The target is GME11364, a putative monooxygenase from the leotiomyceta fungi. Its site consists of an exposed strand, the loop leading into it, and neighboring helices.

Target sequence: MAAKPTPSVSVHIRLTVDPNKINEFLEISRPMFDAVTAEPLNTFFEMYRDDKTPGVFKLVENWDADIDYMMNVQVKKEYYTPYHTALREILLKPHEVELYSRMPGNEWAKLDVKRYVDQE

The starting minibinder has 71 residues: SKKLTHTVRINVEGYTFTYEVSYDKDTDEVTKSLKVEKTGETDTDKDELAEILKDYFENEGEYVEKFLKKR

Predicted structure:
């Protein structure tokens, strides 16, 4: 029996930020990150840094949404405007974007939830 | 002539869209191109998917153009 496929898009973004402006980058990113993670259809959002190249970050976002929703509803939300406006001034090159789908089911995924709930 | 080039790649629903923006610093010319390749099995119509992505690529082209001209 085949379960009805859940729409899925994984958005992978590479940002190359001026390494002298990393604190500014984190400050402008906070409102965007909070708004995105509050979206009911956002199922994962994490930021990674490149230890060998200061200023390089990766964002990985998973969504229970299809490409049409992502491109014609989600990315057009107004809270992105101040983020992209400020980000443009501190990037060393344009953001780089790739889209993928999650593999069906959870056969190729593992999440240890306890590792994501550590206290300050 | 010197050209600055940036490429956006969208792999989705059995297609790969490659959108390239180039700026020639010597001539001040901007070129934008979109290449679409079928890269997997799909029931999705190429032209319908391209329409879904249309606004995204237009906006990306404007941002990238401005970025490349500043460098």
């Amino acid at each position: 029996m085949a379960a009805k496929p859940t729409p899925s898009v994984s958005v992978h973004i590479r940002l190359t930020v001026d390494p002298n402006k990393i604190n500014e980058f984190l400050e402008i990113s906070r409102p965007m990150f909070d708004a995105v993670t509050a979206e009911p259809l956002n199922t994962f959002f994490e930021m990674y840094r490149d230890d060998k190249t200061p200023g390089v970050f990766k964002l990985v976002e998973n969504w229970d949404a299809d490409i049409d929703y992502m491109m014609n509803v989600q990315v057009k939300k107004e809270y992105y405007t101040p983020y992209h406006t400020a980000l443009r001034e501190i990037l060393l090159k344009p953001h780089e974007v790739e889209l993928y789908s999650r593999m069906p089911g959870n056969e190729w995924a593992k999440l240890d939830v306890k590792r994501y709930v550590d206290q300050e | 002539s010197k050209k600055l080039t940036h490429t956006v790649r969208i792999n989705v629903e059995g297609y790969t869209f490659t959108y390239e923006v180039s700026y020639d610093k010597d001539t001040d010319e901007v070129t934008k191109s979109l290449k679409v390749e079928k890269t997997g099995e799909t029931d999705t119509d190429k032209d319908e998917l391209a329409e879904i992505l249309k606004d995204y690529f237009e906006n990306e082209g404007e941002y990238v153009e401005k970025f490349l001209k500043k460098r």

The binder meets the site with its first strand and first helix. Every structure and binding effect here is a computed estimate that only experiments could confirm. Each trial mutates the binder and is compared with the baseline, the best design so far.

What happens if we change tyrosine 56 to phenylalanine, on the helix where it lies against target Met71?

Prediction: The calculation has no preference, and the baseline stays. The ring still meets Met71, suggesting the hydroxyl is dispensable, although binder Ile52 loses its backbone hydrogen bond to target Asn72.

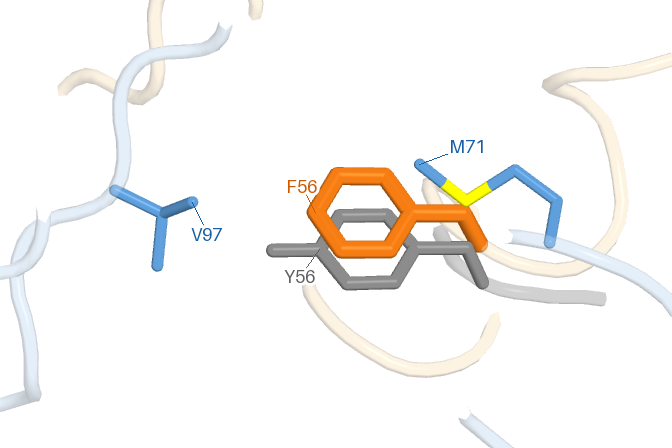
Tyrosine 56 (gray) to phenylalanine (orange), with target Met71 and Val97 in blue. These views use one predicted model apiece and draw its polar contacts as dashes; the description keeps to bonds found in a majority of the models.

Helix residue Phe67 covers the target loop from Leu91 to Pro94. What follows from phenylalanine 67 to aspartate?

Prediction: The variant ties in silico and is not kept. Aspartate touches only Pro94, but binder Arg71 now reaches target Lys93, which may compensate.

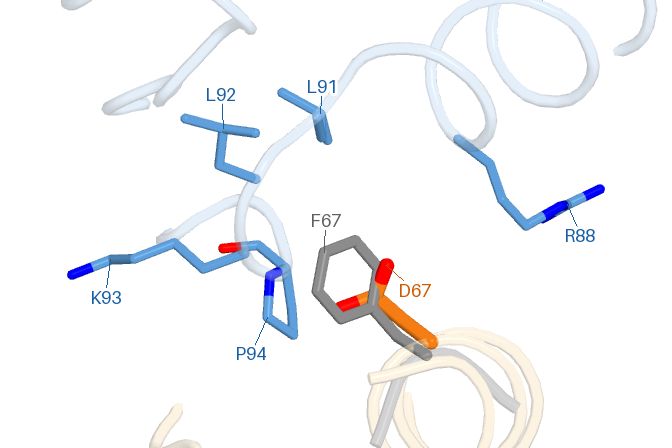
Phenylalanine 67 to aspartate, beside target Leu91 to Pro94.

Suppose we pair phenylalanine 67 to isoleucine, over that loop, with aspartate 55 to glutamine, at the helix's salt bridge to target Lys76?

Prediction: The pair is disfavored by the calculation. Glutamine finds no steady partner, while isoleucine trades the target's two leucines for Arg88, which binder Lys66 also approaches. Lost contacts or charge repulsion could be responsible.

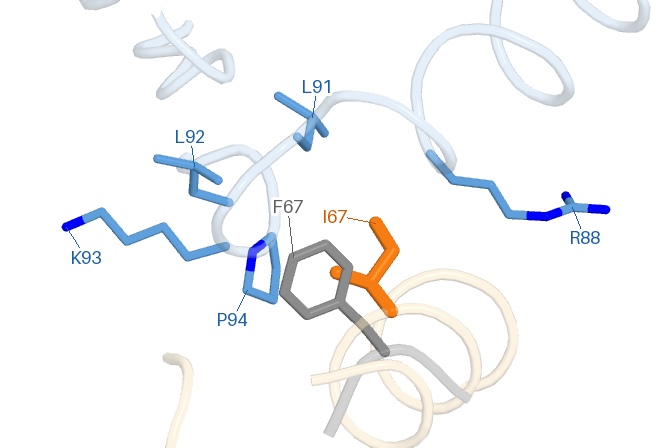
Phenylalanine 67 to isoleucine, with target Arg88 and Leu91 to Pro94.

On the helix, Ile52 touches target Ile67 and Asp68, and its backbone bonds to Asn72. How does isoleucine 52 to histidine fare?

Prediction: It comes out level, leaving the baseline unchanged. Histidine keeps those contacts and adds a hydrogen bond to Asp68, without evident benefit.

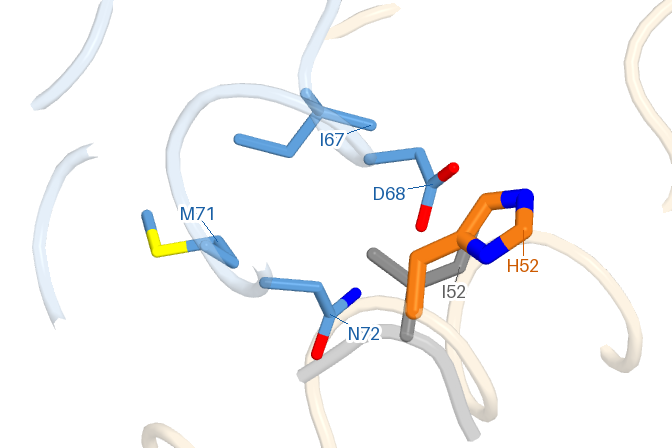
Isoleucine 52 to histidine, near target Ile67, Asp68 and Asn72.

Strand residue Asn11 grazes target Leu99 and Tyr100, and helix residue Val64 rests on target Pro94. What of asparagine 11 to serine with valine 64 to alanine?

Prediction: The pair outperforms in silico and becomes the baseline. Ser11 forms backbone hydrogen bonds with target Leu99 and Ser101, while Ala64 has no steady contact. Binder Arg9 also bonds to the backbone of target Leu99, and binder Tyr63 to that of target His95. Better pairing of the two strands is the likely gain, though neither mutation can be credited alone.

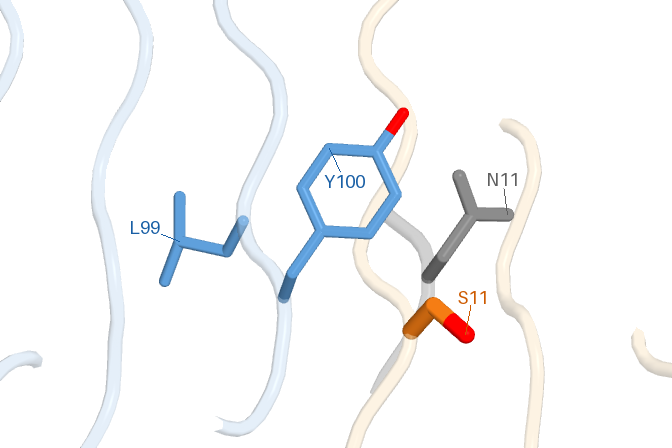
Asparagine 11 to serine, beside target Leu99 and Tyr100.

In the helix, Leu49 brushes target Ile67, and Leu53 sits against target Ile67 and Met71. What if we change leucine 49 to isoleucine and leucine 53 to arginine?

Prediction: The calculation disfavors this combination. The binder sits differently, with Arg53 touching Met71 and forming a salt bridge to target Asp68. Both positions let go of Ile67, a hydrophobic loss the bridge may not repay.

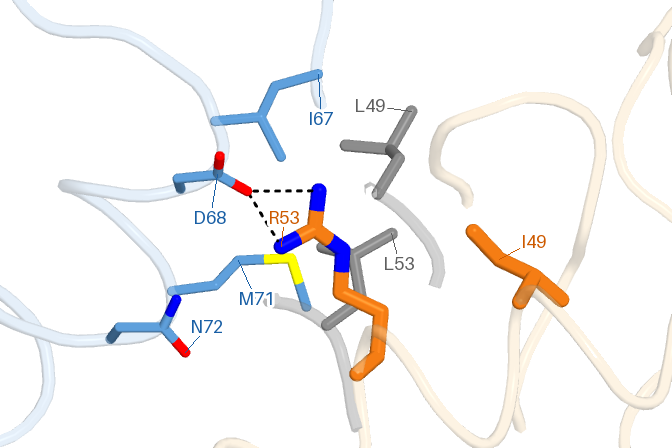
Leucine 49 to isoleucine and leucine 53 to arginine, near target Ile67, Asp68 and Met71.

Back where the helix meets target Met71, what does tyrosine 56 to methionine do?

Prediction: It underperforms in silico by a wide margin. Methionine still touches Met71, but the salt bridge to target Lys76 and contacts with target His95 disappear. Since phenylalanine is tolerated earlier, a rigid ring may help seat the helix.

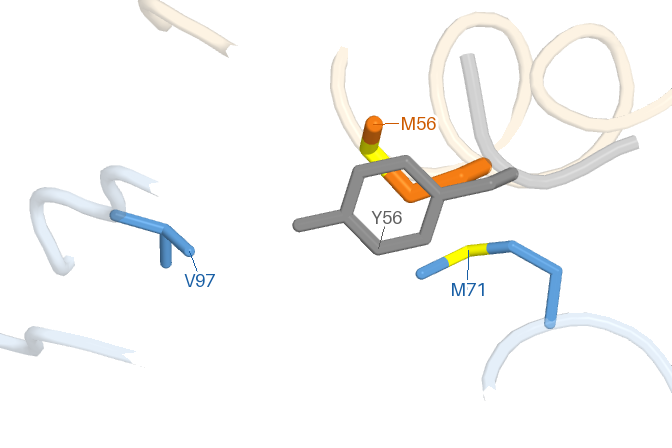
Tyrosine 56 to methionine, with target Met71 and Val97.

And phenylalanine 67 to asparagine, where the ring spans target Leu91 to Pro94?

Prediction: This is strongly disfavored by the calculation, and the binder cannot be placed reliably. Lost nonpolar surface is only a partial explanation, because aspartate is tolerated here in the starting design.

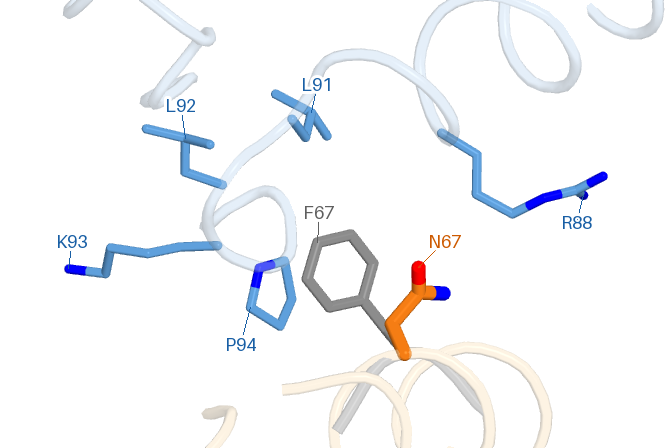
Phenylalanine 67 to asparagine, overlaid on the earlier pose beside target Leu91 to Pro94.

Strand residue His6 nestles against target Pro94 and His95. How about histidine 6 to arginine?

Prediction: The variant falls far below the baseline in silico, with no dependable binding arrangement. A long, charged chain may fit this spot less well than a compact ring.

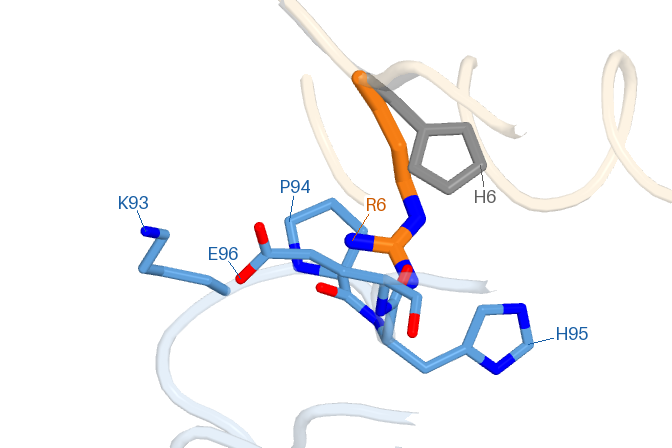
Histidine 6 to arginine, overlaid on the earlier pose near target Pro94 and His95.

Further along the strand, Val12 contacts target Ile67 and Tyr100. What comes of valine 12 to leucine?

Prediction: Leucine underperforms in silico. It keeps both partners and adds target Ser101, so the contacts do not explain the decline.

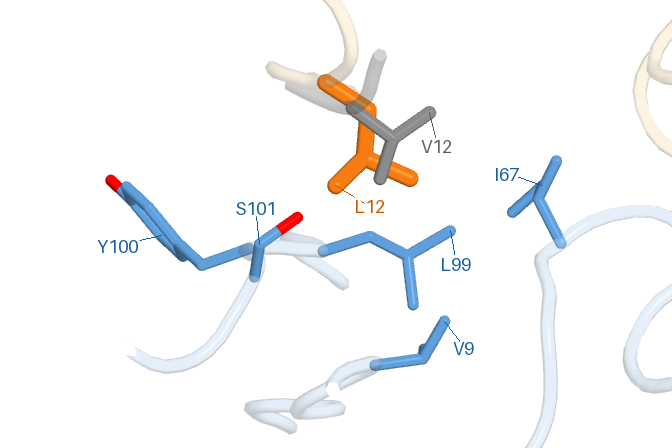
Valine 12 to leucine, with target Ile67, Tyr100 and Ser101.

Helix residue Tyr63 leans on target Pro94 and His95 and bonds to the latter's backbone. What do we expect from tyrosine 63 to glutamate?

Prediction: The mutation is disfavored by the calculation. Glutamate exchanges those contacts for a salt bridge to target Arg88, which is probably worth less than the ring's fit against the loop.

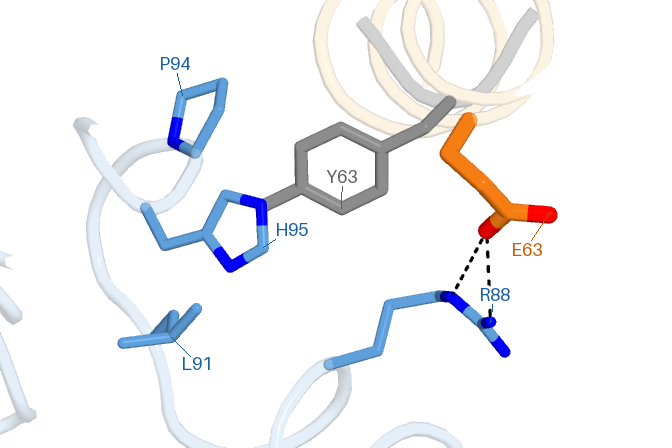
Tyrosine 63 to glutamate, near target Arg88, Pro94 and His95.

What if tyrosine 63 to arginine, at that same loop contact, accompanies leucine 53 to valine, against target Ile67 and Met71?

Prediction: Together they underperform heavily in silico. Valine scarcely reaches its partners, and arginine turns to target His84. Both parts of the helix's grip seem to loosen, though their shares cannot be separated.

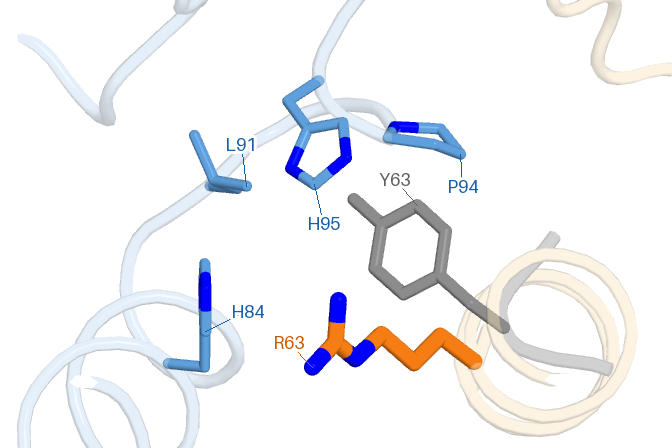
Tyrosine 63 to arginine, with target His84, Pro94 and His95.

In the present baseline, binder Ile52 touches target Ile67 and Asp68 without bonding to Asn72. How does isoleucine 52 to histidine do here?

Prediction: Again the calculation is indifferent, and isoleucine stays. Hydrogen bonds to Asp68 and Asn72 appear as the Ile67 contact goes, perhaps an even trade.

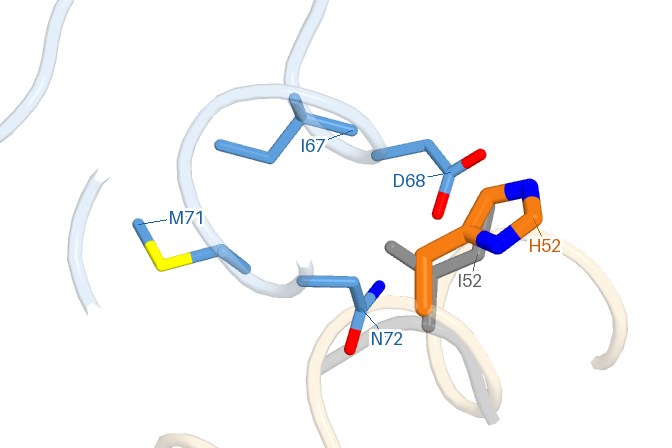
Isoleucine 52 to histidine, beside target Ile67, Asp68 and Asn72.

Starting from those same contacts, what about isoleucine 52 to leucine?

Prediction: The calculation disfavors it. Leucine retains only target Asp68, apparently giving up target Ile67 without histidine's compensating bonds.

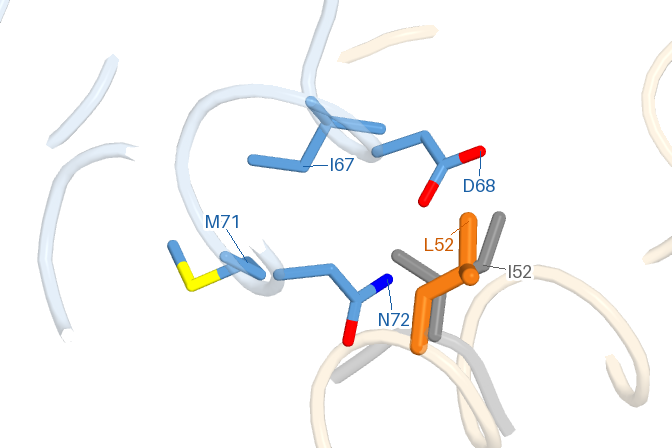
Isoleucine 52 to leucine, near target Ile67 and Asp68.

Suppose we combine isoleucine 52 to arginine, beside target Ile67 and Asp68, with phenylalanine 67 to tyrosine, over the target loop?

Prediction: This pair is sharply disfavored by the calculation. No trustworthy placement emerges, so contacts cannot tell us which mutation matters more.

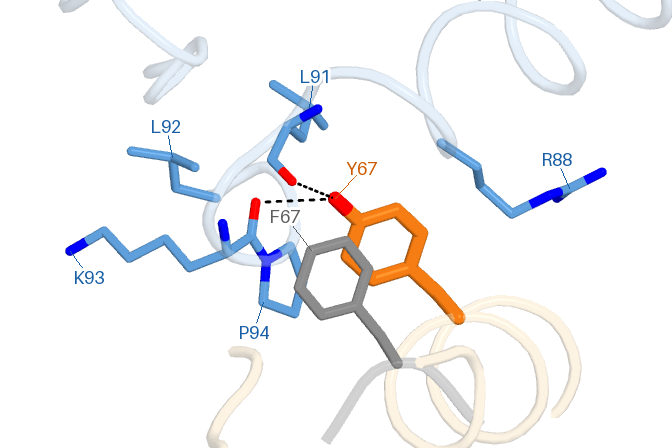
Phenylalanine 67 to tyrosine, with target Arg88 and Leu91 to Pro94.

On the strand, Arg9 pairs with the backbone of target Val97 and Leu99 and forms a salt bridge to Glu98, while binder Ile10 touches Leu99. What follows from arginine 9 to methionine with isoleucine 10 to valine?

Prediction: The variant underperforms in silico. Backbone pairing and the Leu99 contact survive, but the bridge is gone. That loss is a plausible cause, although the smaller valine may contribute.

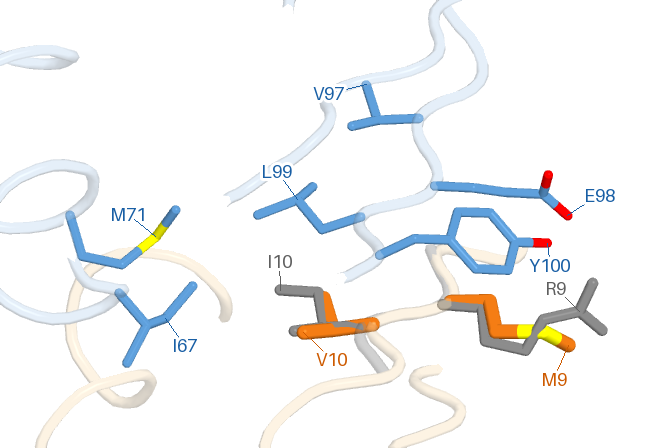
Arginine 9 to methionine and isoleucine 10 to valine, along target Val97 to Tyr100.

Near the helix's end, Leu68 touches target Pro94. How does leucine 68 to tyrosine compare?

Prediction: Tyrosine is favored by the calculation and joins the baseline. Its partner is still Pro94. Aromatic rings often stack well on proline, which may explain the gain.

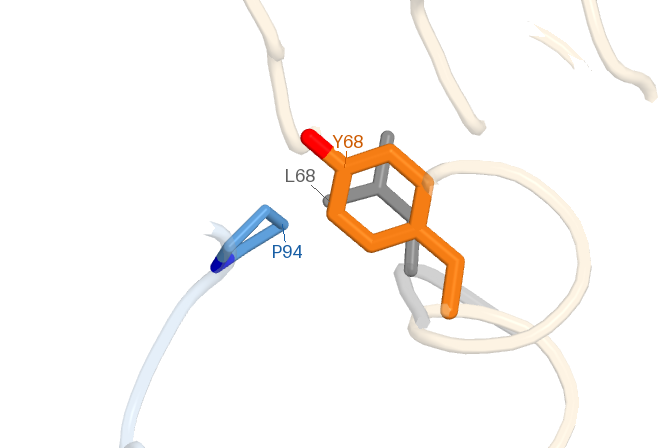
Leucine 68 to tyrosine, beside target Pro94.

Next door, binder Phe67 now contacts target Arg88 as well as Leu91 to Pro94. What does phenylalanine 67 to tyrosine do alone?

Prediction: It underperforms the new baseline in silico. Tyrosine hydrogen bonds to the backbone of Leu91, Leu92 and Lys93 but leaves Arg88. Those bonds may not repay the cost of stripping water from its hydroxyl.

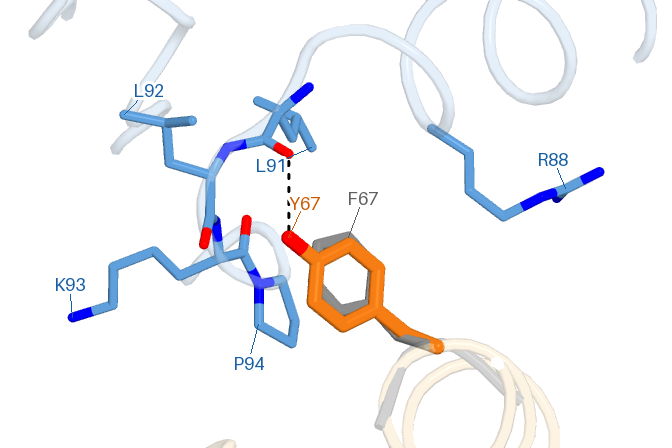
Phenylalanine 67 to tyrosine, near target Arg88 and Leu91 to Pro94.

Strand residue Val8 rests against target Val97. What happens with valine 8 to isoleucine?

Prediction: Isoleucine outperforms in silico and is kept. It still meets Val97, where an extra carbon may fill space better while preserving the branching that suits strands. Binder His6 and Tyr63 lose their bonds to the target His95 backbone, but gain contacts with target Glu96 and Arg88, respectively.

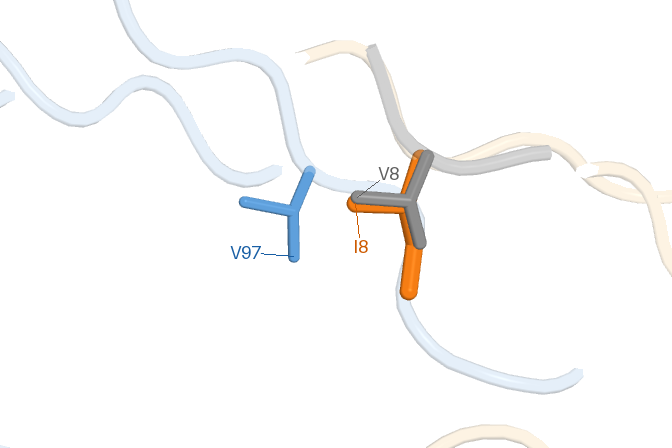
Valine 8 to isoleucine, beside target Val97.

The best design overall carries valine 8 to isoleucine, asparagine 11 to serine, valine 64 to alanine and leucine 68 to tyrosine. It far outperforms the start in silico, and its interface is predicted with confidence.

Final sequence: SKKLTHTIRISVEGYTFTYEVSYDKDTDEVTKSLKVEKTGETDTDKDELAEILKDYFENEGEYAEKFYKKR

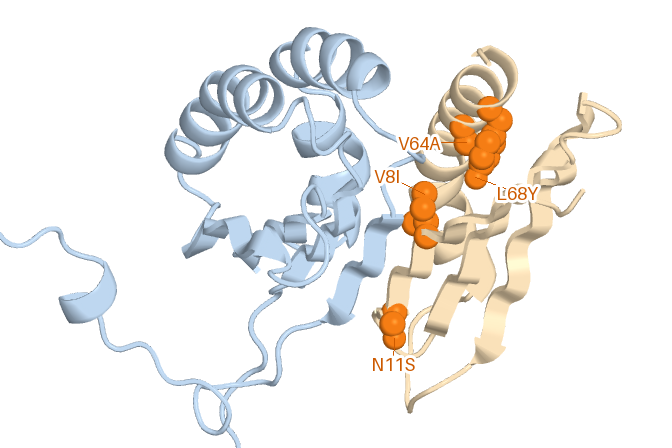
The final complex, with the target pale blue, the binder pale orange and the mutated side chains as orange spheres.

So what does this target want? The predictions favor a binder strand whose backbone pairs with target Val97, Leu99 and Ser101 through positions 9 and 11. Along it, they favor histidine at 6, the branched hydrophobic side chains of Ile8, Ile10 and Val12, and Arg9 opposite target Glu98. Ser11 is supported only together with Ala64.

On the helix, they favor Ile52, Leu53 and an aromatic ring at 56 over target Ile67 and Met71, with histidine tolerated at 52 and binder Asp55 facing target Lys76. Around target Pro94, they favor the binder's aromatic cluster of Tyr63, Phe67 and Tyr68. They argue against flexible chains in place of the rings at 6, 56 and 63, leucine at 12 or 52, and asparagine or tyrosine at 67. Where a variant trades hydrophobic packing for a new salt bridge, predicted binding suffers.